# Fitting an antibody to a charged helix and its neighbouring loops

How does a binder grip a surface where charged and nonpolar side chains sit side by side? It must cover the hydrocarbon while finding partners for any polar groups it takes out of water. A DUF3240 domain-containing protein from Hyphomicrobiales poses this problem to an antibody Fv.

Target: MDQPVCKLTLVYLPASEAHIVELMLNADPPLQGFTTFEAEGHGHSFSNATMRERVRGRIARGMLIVVLPRVRVPSLLDEIRVKAAIADLVYWVEPVDAFGRLAPVTASSHGADTVTE

Starting antibody: VH: QVQLQESGPGLVKPSETLSLTCTVSGGSVSSGGYQWGWIRQPPGKGLEWIGSIYNIGFAYYNPSLKSRVTISVDTSKNQFSLKMNSMTAADTAVYYCARSKLYYDSEIKLYTSIIIDYWGQGTLVTVSS VL: QSALTQPPSVSGAPGQRVAISCTGSSAYIGATGSVHWYQQLPRTAPKLLIYGNNKRPSGVPDRFSGSQSGTSASLVITGLQPEDEADYFCQSSNLDIHRVVFGTGTKVTVL

In silico complex, binder last:
Amino acid sequence: MDQPVCKLTLVYLPASEAHIVELMLNADPPLQGFTTFEAEGHGHSFSNATMRERVRGRIARGMLIVVLPRVRVPSLLDEIRVKAAIADLVYWVEPVDAFGRLAPVTASSHGADTVTE
Amino acid sequence: QVQLQESGPGLVKPSETLSLTCTVSGGSVSSGGYQWGWIRQPPGKGLEWIGSIYNIGFAYYNPSLKSRVTISVDTSKNQFSLKMNSMTAADTAVYYCARSKLYYDSEIKLYTSIIIDYWGQGTLVTVSS
Amino acid sequence: QSALTQPPSVSGAPGQRVAISCTGSSAYIGATGSVHWYQQLPRTAPKLLIYGNNKRPSGVPDRFSGSQSGTSASLVITGLQPEDEADYFCQSSNLDIHRVVFGTGTKVTVL
Repeated sequence: MDQPVCKLTLVYLPASEAHIVELMLNADPPLQGFTTFEAEGHGHSFSNATMRERVRGRIARGMLIVVLPRVRVPSLLDEIRVKAAIADLVYWVEPVDAFGRLAPVTASSHGADTVTE
Repeated sequence: QVQLQESGPGLVKPSETLSLTCTVSGGSVSSGGYQWGWIRQPPGKGLEWIGSIYNIGFAYYNPSLKSRVTISVDTSKNQFSLKMNSMTAADTAVYYCARSKLYYDSEIKLYTSIIIDYWGQGTLVTVSS
Repeated sequence: QSALTQPPSVSGAPGQRVAISCTGSSAYIGATGSVHWYQQLPRTAPKLLIYGNNKRPSGVPDRFSGSQSGTSASLVITGLQPEDEADYFCQSSNLDIHRVVFGTGTKVTVL
């Protein structure tokens, strides 16, 4: 029983990360696990940049990635915008061909259920 | 305890534009994850979904009506609205505003439908010369 | 040609069982298409009666039940009561194309 999934990527100012992470953790129904990482943005929004960032034309960015059902994306974005009130939030959506969890093999079990293509 | 109340004219002339407003109380149109929409019912007939919108601006419309329908949200007034152009006698109906959301079936862990959890009282719109 | 078809009417005496079918295509009813049911009492707005094929909201009597099999859904009323006289609509969705559809409606008459 497969429902199409996609990868949602969010890019935001680092100060917003805690708020976004809390919203993601409290999503109902629960989302699959998501990952955050640090990045540098180049060139554009300086409104929240430090003096050093303005001089260099680079600013620190937080990034978050999550795989979720495609149908969930509009509602999740709606929740994020309303509850987080975050300026300067960028997102994009990418198709995902397969998604699954690779379970360890134990003494009495074989194989794992995985997302099929 | 969200309550929805339609307001607008009960009579519209042919070819004119219908404009209806739904006022939300006991909740907020700014609540994320909900779609705010419209459903109509011609007298003595069944229900027809018109369309819905997320507050962020993603809108969905019944293809048979899409060319003449616009749904919008006004967060400052806690309202959402319907505009329908080029009204004809076939558009005479009771118009309901509604709140809906994705339905998640926790047993199979899939989204399986849109569920409508609150309906307005309905307002009759008659199209007549 | 509605996407969901219901019988126009069913009737029963008080205490009897009536069933209302809702038939569609696999685009709307099936493994990934759940059905909701709404009761519309005379001159009132529809009210959610059954959701997710077979679940009852708080306050709905247990004489109402729902089921789904193949591309059909069914609403069953046991112990039919005079206040059950109403119109009943099934509703489903095709999430791939973001479409919401209602059944043709069934009038339940209590004899």

All structures and outcomes here are computed predictions, untested by experiment. Numbering runs sequentially along each chain and follows no antibody scheme.

Initially, heavy-chain loops CDR-H1 and CDR-H2 meet the target helix around Asp78. CDR-H3 covers target Val71 and Arg72 and reaches Pro29, Pro69 and the amino terminus.

## Step 1: CDR-H2 and CDR-H3

In simulations of the complex, the variant with heavy-chain Asn55Gln and Tyr104Leu is predicted to bind far less favorably than the parent sequence, the best design so far. Originally, Asn55 makes a backbone hydrogen bond to target Asp78, and Tyr104 rests on target Pro29. The variant cannot be placed reliably, so neither the longer amide nor the missing ring can be singled out. Both edits are dropped.

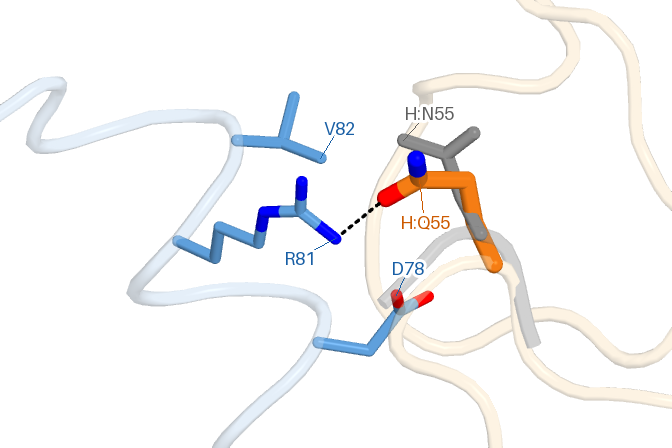
Heavy-chain Asn55Gln, with the old side chain gray, the new one orange, and target Asp78, Arg81 and Val82 blue. The close-ups each come from a single predicted structure, whose polar contacts are dashed; a bond that most other predictions lack is treated as absent in the text.

## Step 2: Heavy-chain position 54

Heavy-chain Tyr54His is predicted to make the antibody a less potent binder than the parent sequence. Tyrosine lies against target Pro74, Ser75 and Asp78, whereas histidine loses the Asp78 contact. The smaller ring probably covers too little helix, and tyrosine stays.

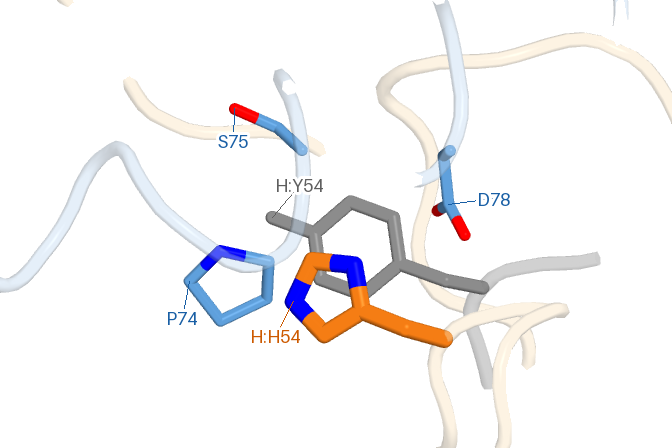
Heavy-chain Tyr54His beside target Pro74, Ser75 and Asp78.

## Step 3: CDR-H3 and CDR-L3

For heavy-chain Leu110Arg with light-chain Asn94Asp, the prediction is improved binding relative to the parent sequence. Leucine leans on target Met1 and Gln3; arginine keeps the Gln3 contact and hydrogen-bonds to the Met1 backbone. A long donor plausibly suits this terminal loop. Light-chain position 94 has no stable target contact before or after, but its share cannot be separated. Both edits carry forward.

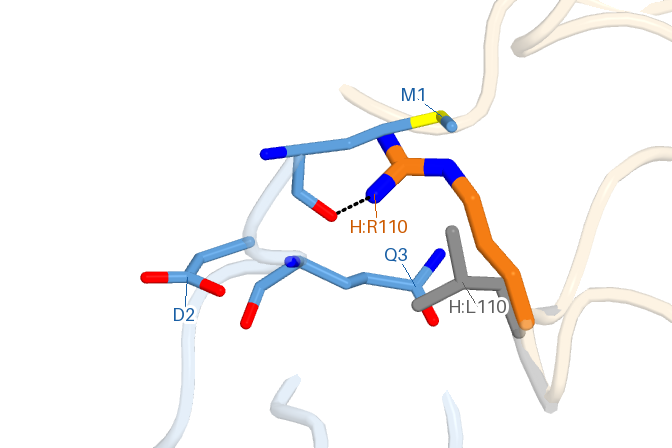
Heavy-chain Leu110Arg beside target Met1, Asp2 and Gln3.

## Step 4: Heavy-chain position 33

With heavy-chain Gly33Asn, predicted affinity falls relative to the parent sequence. Glycine's backbone hydrogen bond to target Asp78 gives way to bonds with target Arg72 and Glu79, plus packing against Glu79. These new contacts apparently do not repay the loss, so glycine stays.

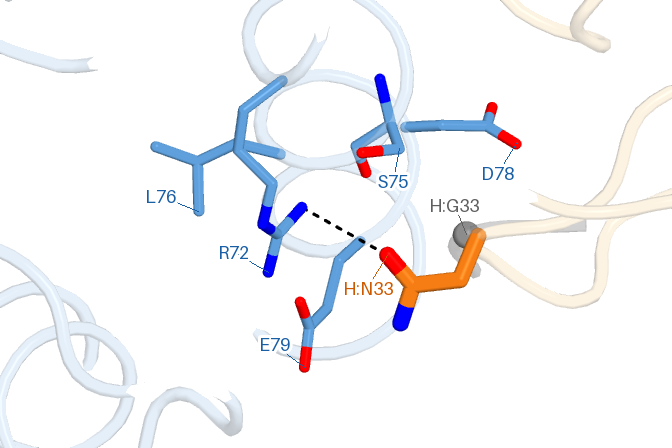
Heavy-chain Gly33Asn near target Arg72, Asp78 and Glu79.

## Step 5: Heavy-chain position 55

In the modelled complex, heavy-chain Asn55Thr binds more favorably than the parent sequence. By now, asparagine only grazes target Asp78 and Arg81. Threonine recovers the backbone hydrogen bond to Asp78 and packs against Arg81, perhaps because its methyl group suits arginine's hydrocarbon stem. The edit is kept.

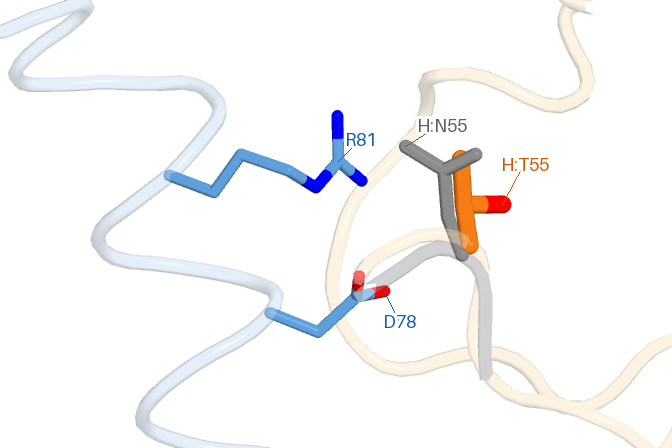
Heavy-chain Asn55Thr beside target Asp78 and Arg81.

## Step 6: Heavy-chain position 55 again

Heavy-chain Thr55Ser is expected to leave the antibody less potent at binding than the parent sequence. Serine adds hydrogen bonds to target Asp78 and Arg81 but gives up the Arg81 packing, and heavy-chain Leu102 loses its contact with target Arg72. Threonine's methyl group seems worth more than the extra bonds, and threonine remains.

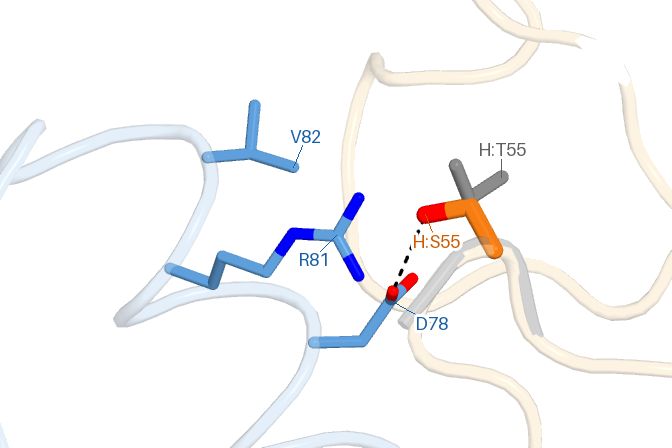
Heavy-chain Thr55Ser near target Asp78, Arg81 and Val82.

## Step 7: CDR-L1 and CDR-L3

For light-chain Gly33Ala, Ile97Thr and His98Phe, the computed verdict is stronger binding than the parent sequence. Histidine merely brushes target Val71, while phenylalanine settles against Val71 and Pro74. Positions 33 and 97 form no lasting target contact in either version. Matching a nonpolar ring to a nonpolar patch is a plausible explanation, though no variant isolates it. All three edits carry forward.

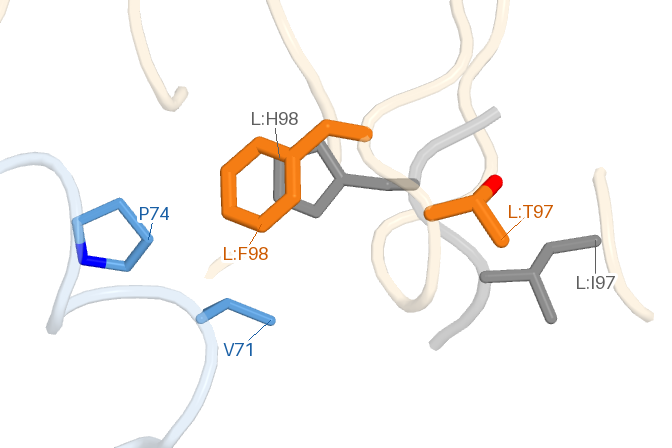
Light-chain His98Phe and Ile97Thr with target Val71 and Pro74.

## Step 8: Across the heavy-chain loops

With heavy-chain Ser31Leu, Thr55Ser and Ser106Asp, computed affinity drops below that of the parent sequence. Position 31 shifts its glancing contacts from target Asp78 and Arg81 to Val82 and Lys83, while position 106 stays unengaged. Ser55 again trades Arg81 packing for hydrogen bonding. A backbone hydrogen bond that the parent now makes between heavy-chain Ser30 and target Arg81 also disappears. A looser hold on Arg81 may be responsible, and the edits are discarded.

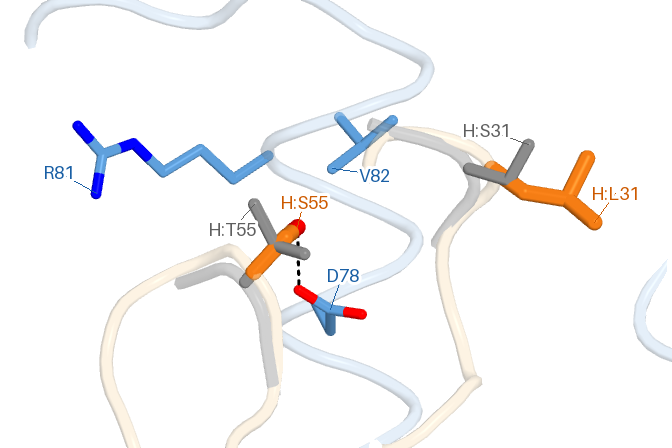
Heavy-chain Thr55Ser and Ser31Leu near target Asp78, Arg81 and Val82.

## Step 9: Heavy-chain positions 55 and 110

In simulations, the variant with heavy-chain Thr55Ser and Arg110Phe is predicted to bind less favorably than the parent sequence. Phenylalanine spreads over target Met1, Asp2 and Gln3, but its ring cannot donate arginine's hydrogen bond. Ser55 bonds to target Arg81 instead of packing there, and heavy-chain Ser30 loses its bond. Since Thr55Ser is unfavorable alone, phenylalanine's own effect is uncertain. Neither edit is kept.

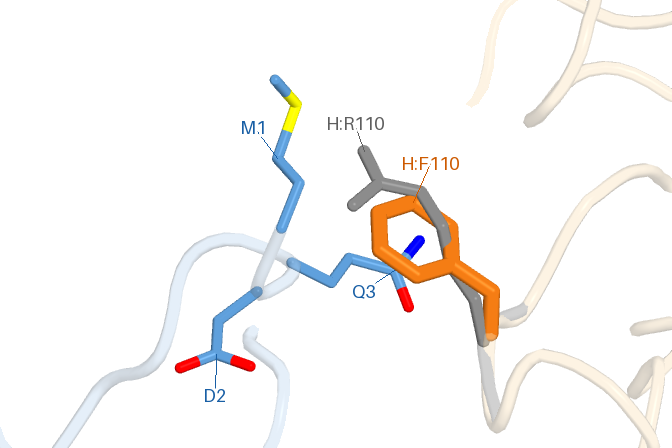
Heavy-chain Arg110Phe beside target Met1, Asp2 and Gln3.

## Step 10: CDR-H1, CDR-H2 and CDR-L3

Heavy-chain Gly32Tyr and Ile56Lys with light-chain Leu95Asp are predicted to make a far less potent binder than the parent sequence. Beforehand, Ile56 nestles against target Leu77, Asp78 and Arg81, Gly32 skims the helix, and Leu95 grazes target Gln3 and Val71. Crowding or newly buried charge could be costly, but no dependable arrangement emerges to show this. The parent stands.

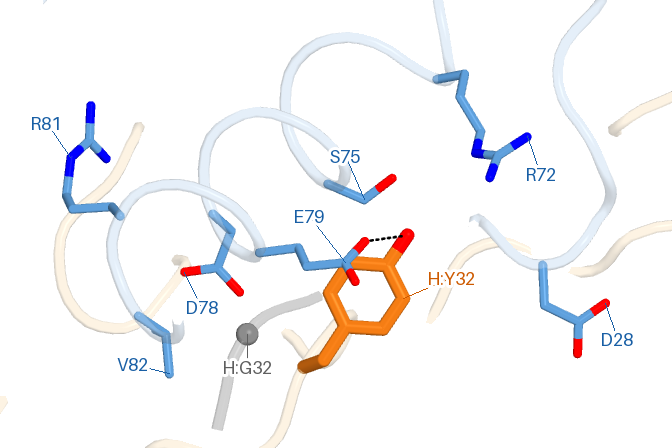
Heavy-chain Gly32Tyr near target Asp78, Glu79, Arg81 and Val82.

## Step 11: Heavy-chain position 116

For heavy-chain Ile116Ala, the prediction is roughly unchanged binding relative to the parent sequence. Neither side chain at this CDR-H3 position consistently meets the target, which probably explains the tolerance. Isoleucine is retained.

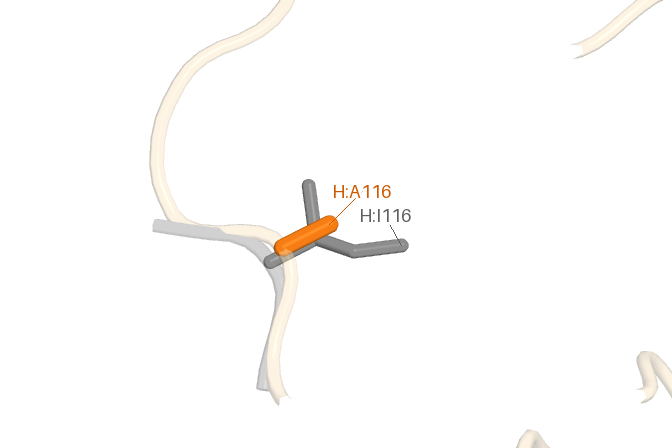
Heavy-chain Ile116Ala, with no target residue close enough to draw.

## Step 12: Heavy-chain positions 30, 54 and 111

With heavy-chain Ser30Leu, Tyr54Ile and Tyr111Ile, predicted affinity falls far below that of the parent sequence. In the parent, Ser30 bonds to target Arg81 and Tyr54 covers the helix. Tyr111 spans target Gln3, Pro29, Pro69, Val71 and Arg72, hydrogen-bonding to Gln3 and Arg72. Isoleucine lacks tyrosine's broad ring and hydroxyl, a possible cause, but the variant's placement is too uncertain to assign blame. All three edits are dropped.

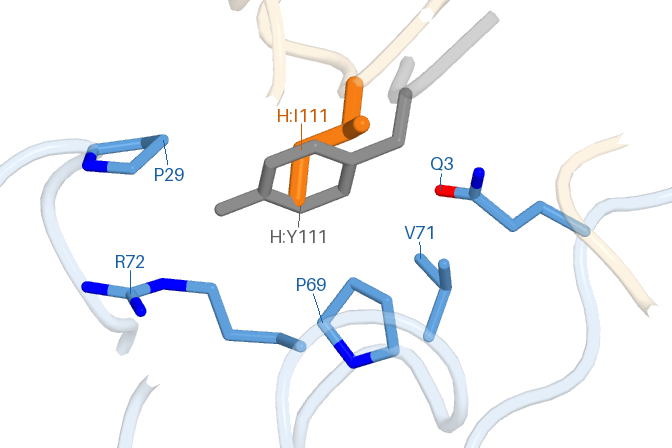
Heavy-chain Tyr111Ile among target Gln3, Pro29, Pro69, Val71 and Arg72.

## Step 13: Heavy-chain position 32

In the simulated complex, the heavy-chain Gly32Asn variant is predicted to bind less favorably than the parent sequence. Where glycine lightly touches the helix, asparagine presses on target Glu79 and Lys83. Target Arg81 meanwhile loses its bond to heavy-chain Ser30 and its packing with heavy-chain Thr55. The added side chain may displace its neighbours, and glycine stays.

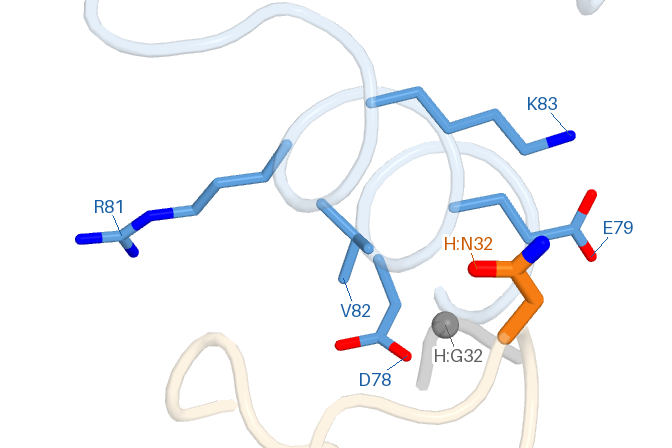
Heavy-chain Gly32Asn near target Glu79, Arg81 and Lys83.

## Step 14: Heavy-chain positions 30 and 54

Heavy-chain Ser30Ala and Tyr54His are expected to render the antibody a much weaker binder than the parent sequence. Alanine loses the bond to target Arg81 and only brushes Val82. Histidine again misses target Asp78, and heavy-chain Thr55 loses its bond there. The penalty exceeds that of Tyr54His alone, suggesting that position 30 matters, although the parents differ. Neither edit survives.

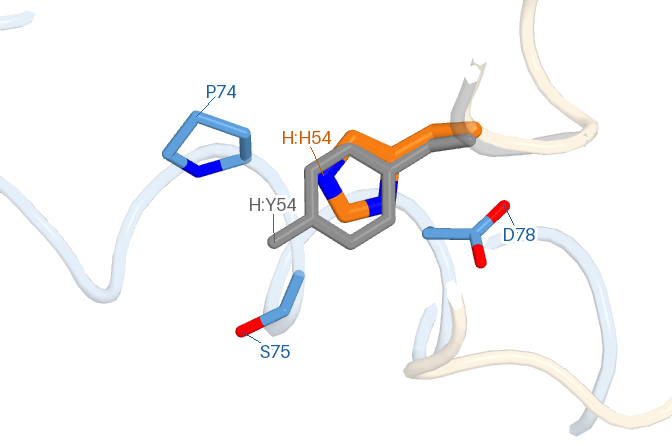
Heavy-chain Tyr54His with target Pro74, Ser75 and Asp78.

## Step 15: CDR-H2, CDR-H3 and CDR-L3

For heavy-chain Ile56Phe and Tyr104Arg with light-chain Leu95Phe, the computed verdict is greatly weakened binding relative to the parent sequence. Phe56 keeps its backbone bond and its contact with target Arg81, but exchanges packing on Leu77 and Asp78 for Val82. Arg104 still meets target Pro29, and Phe95 sits more firmly on target Val71. However, heavy-chain Ser30 and Thr55 lose their hold on Arg81, and heavy-chain Phe58 leaves target Pro74. Added bulk may unseat the helix-binding loops. The edits are rejected.

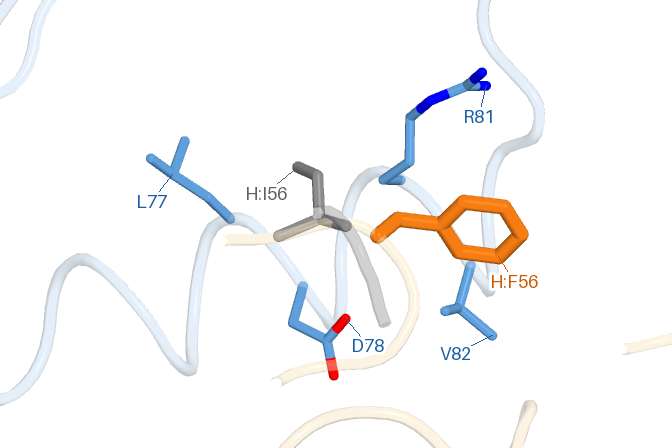
Heavy-chain Ile56Phe beside target Leu77, Asp78, Arg81 and Val82.

## What this target asks of a binder

The best design comes from step 7 and is predicted to bind far better than the start. It carries heavy-chain Asn55Thr and Leu110Arg with light-chain Gly33Ala, Asn94Asp, Ile97Thr and His98Phe.

Final antibody: VH: QVQLQESGPGLVKPSETLSLTCTVSGGSVSSGGYQWGWIRQPPGKGLEWIGSIYTIGFAYYNPSLKSRVTISVDTSKNQFSLKMNSMTAADTAVYYCARSKLYYDSEIKRYTSIIIDYWGQGTLVTVSS VL: QSALTQPPSVSGAPGQRVAISCTGSSAYIGATASVHWYQQLPRTAPKLLIYGNNKRPSGVPDRFSGSQSGTSASLVITGLQPEDEADYFCQSSDLDTFRVVFGTGTKVTVL

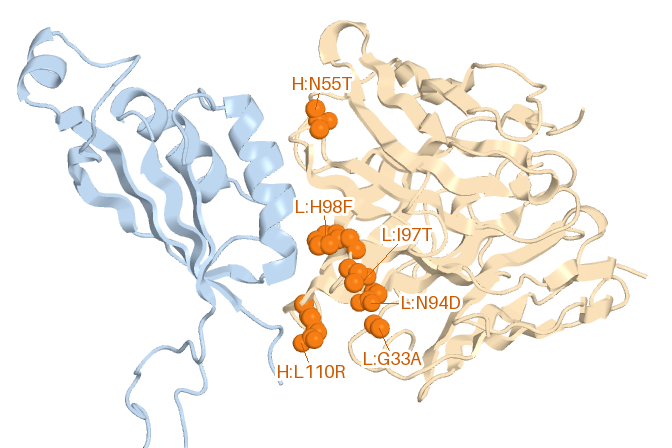
The final complex, with the target pale blue, the antibody pale orange and side chains that differ from the start as orange spheres.

The predictions favor a close fit around target Asp78 and Arg81, held by backbone hydrogen bonds from heavy-chain Ser30, Gly33, Thr55 and Ile56. Threonine at 55 also supplies packing, while heavy-chain Tyr54, Ile56 and Phe58 cover the helix around target Pro74 and Leu77.

Beyond the helix centre, the favored designs keep heavy-chain Tyr111 bridging target Arg72 and the nearby loops. Combined edits more tentatively support a long donor at heavy-chain 110 for the target Met1 backbone, and a nonpolar ring at light-chain 98 for target Val71 and Pro74.

On the heavy chain, the predictions argue against enlarging Gly32 or Gly33, shrinking Tyr54, or trading Thr55's packing for extra hydrogen bonds. Charge or extra bulk at 56 is also suspect, though tested only alongside other edits.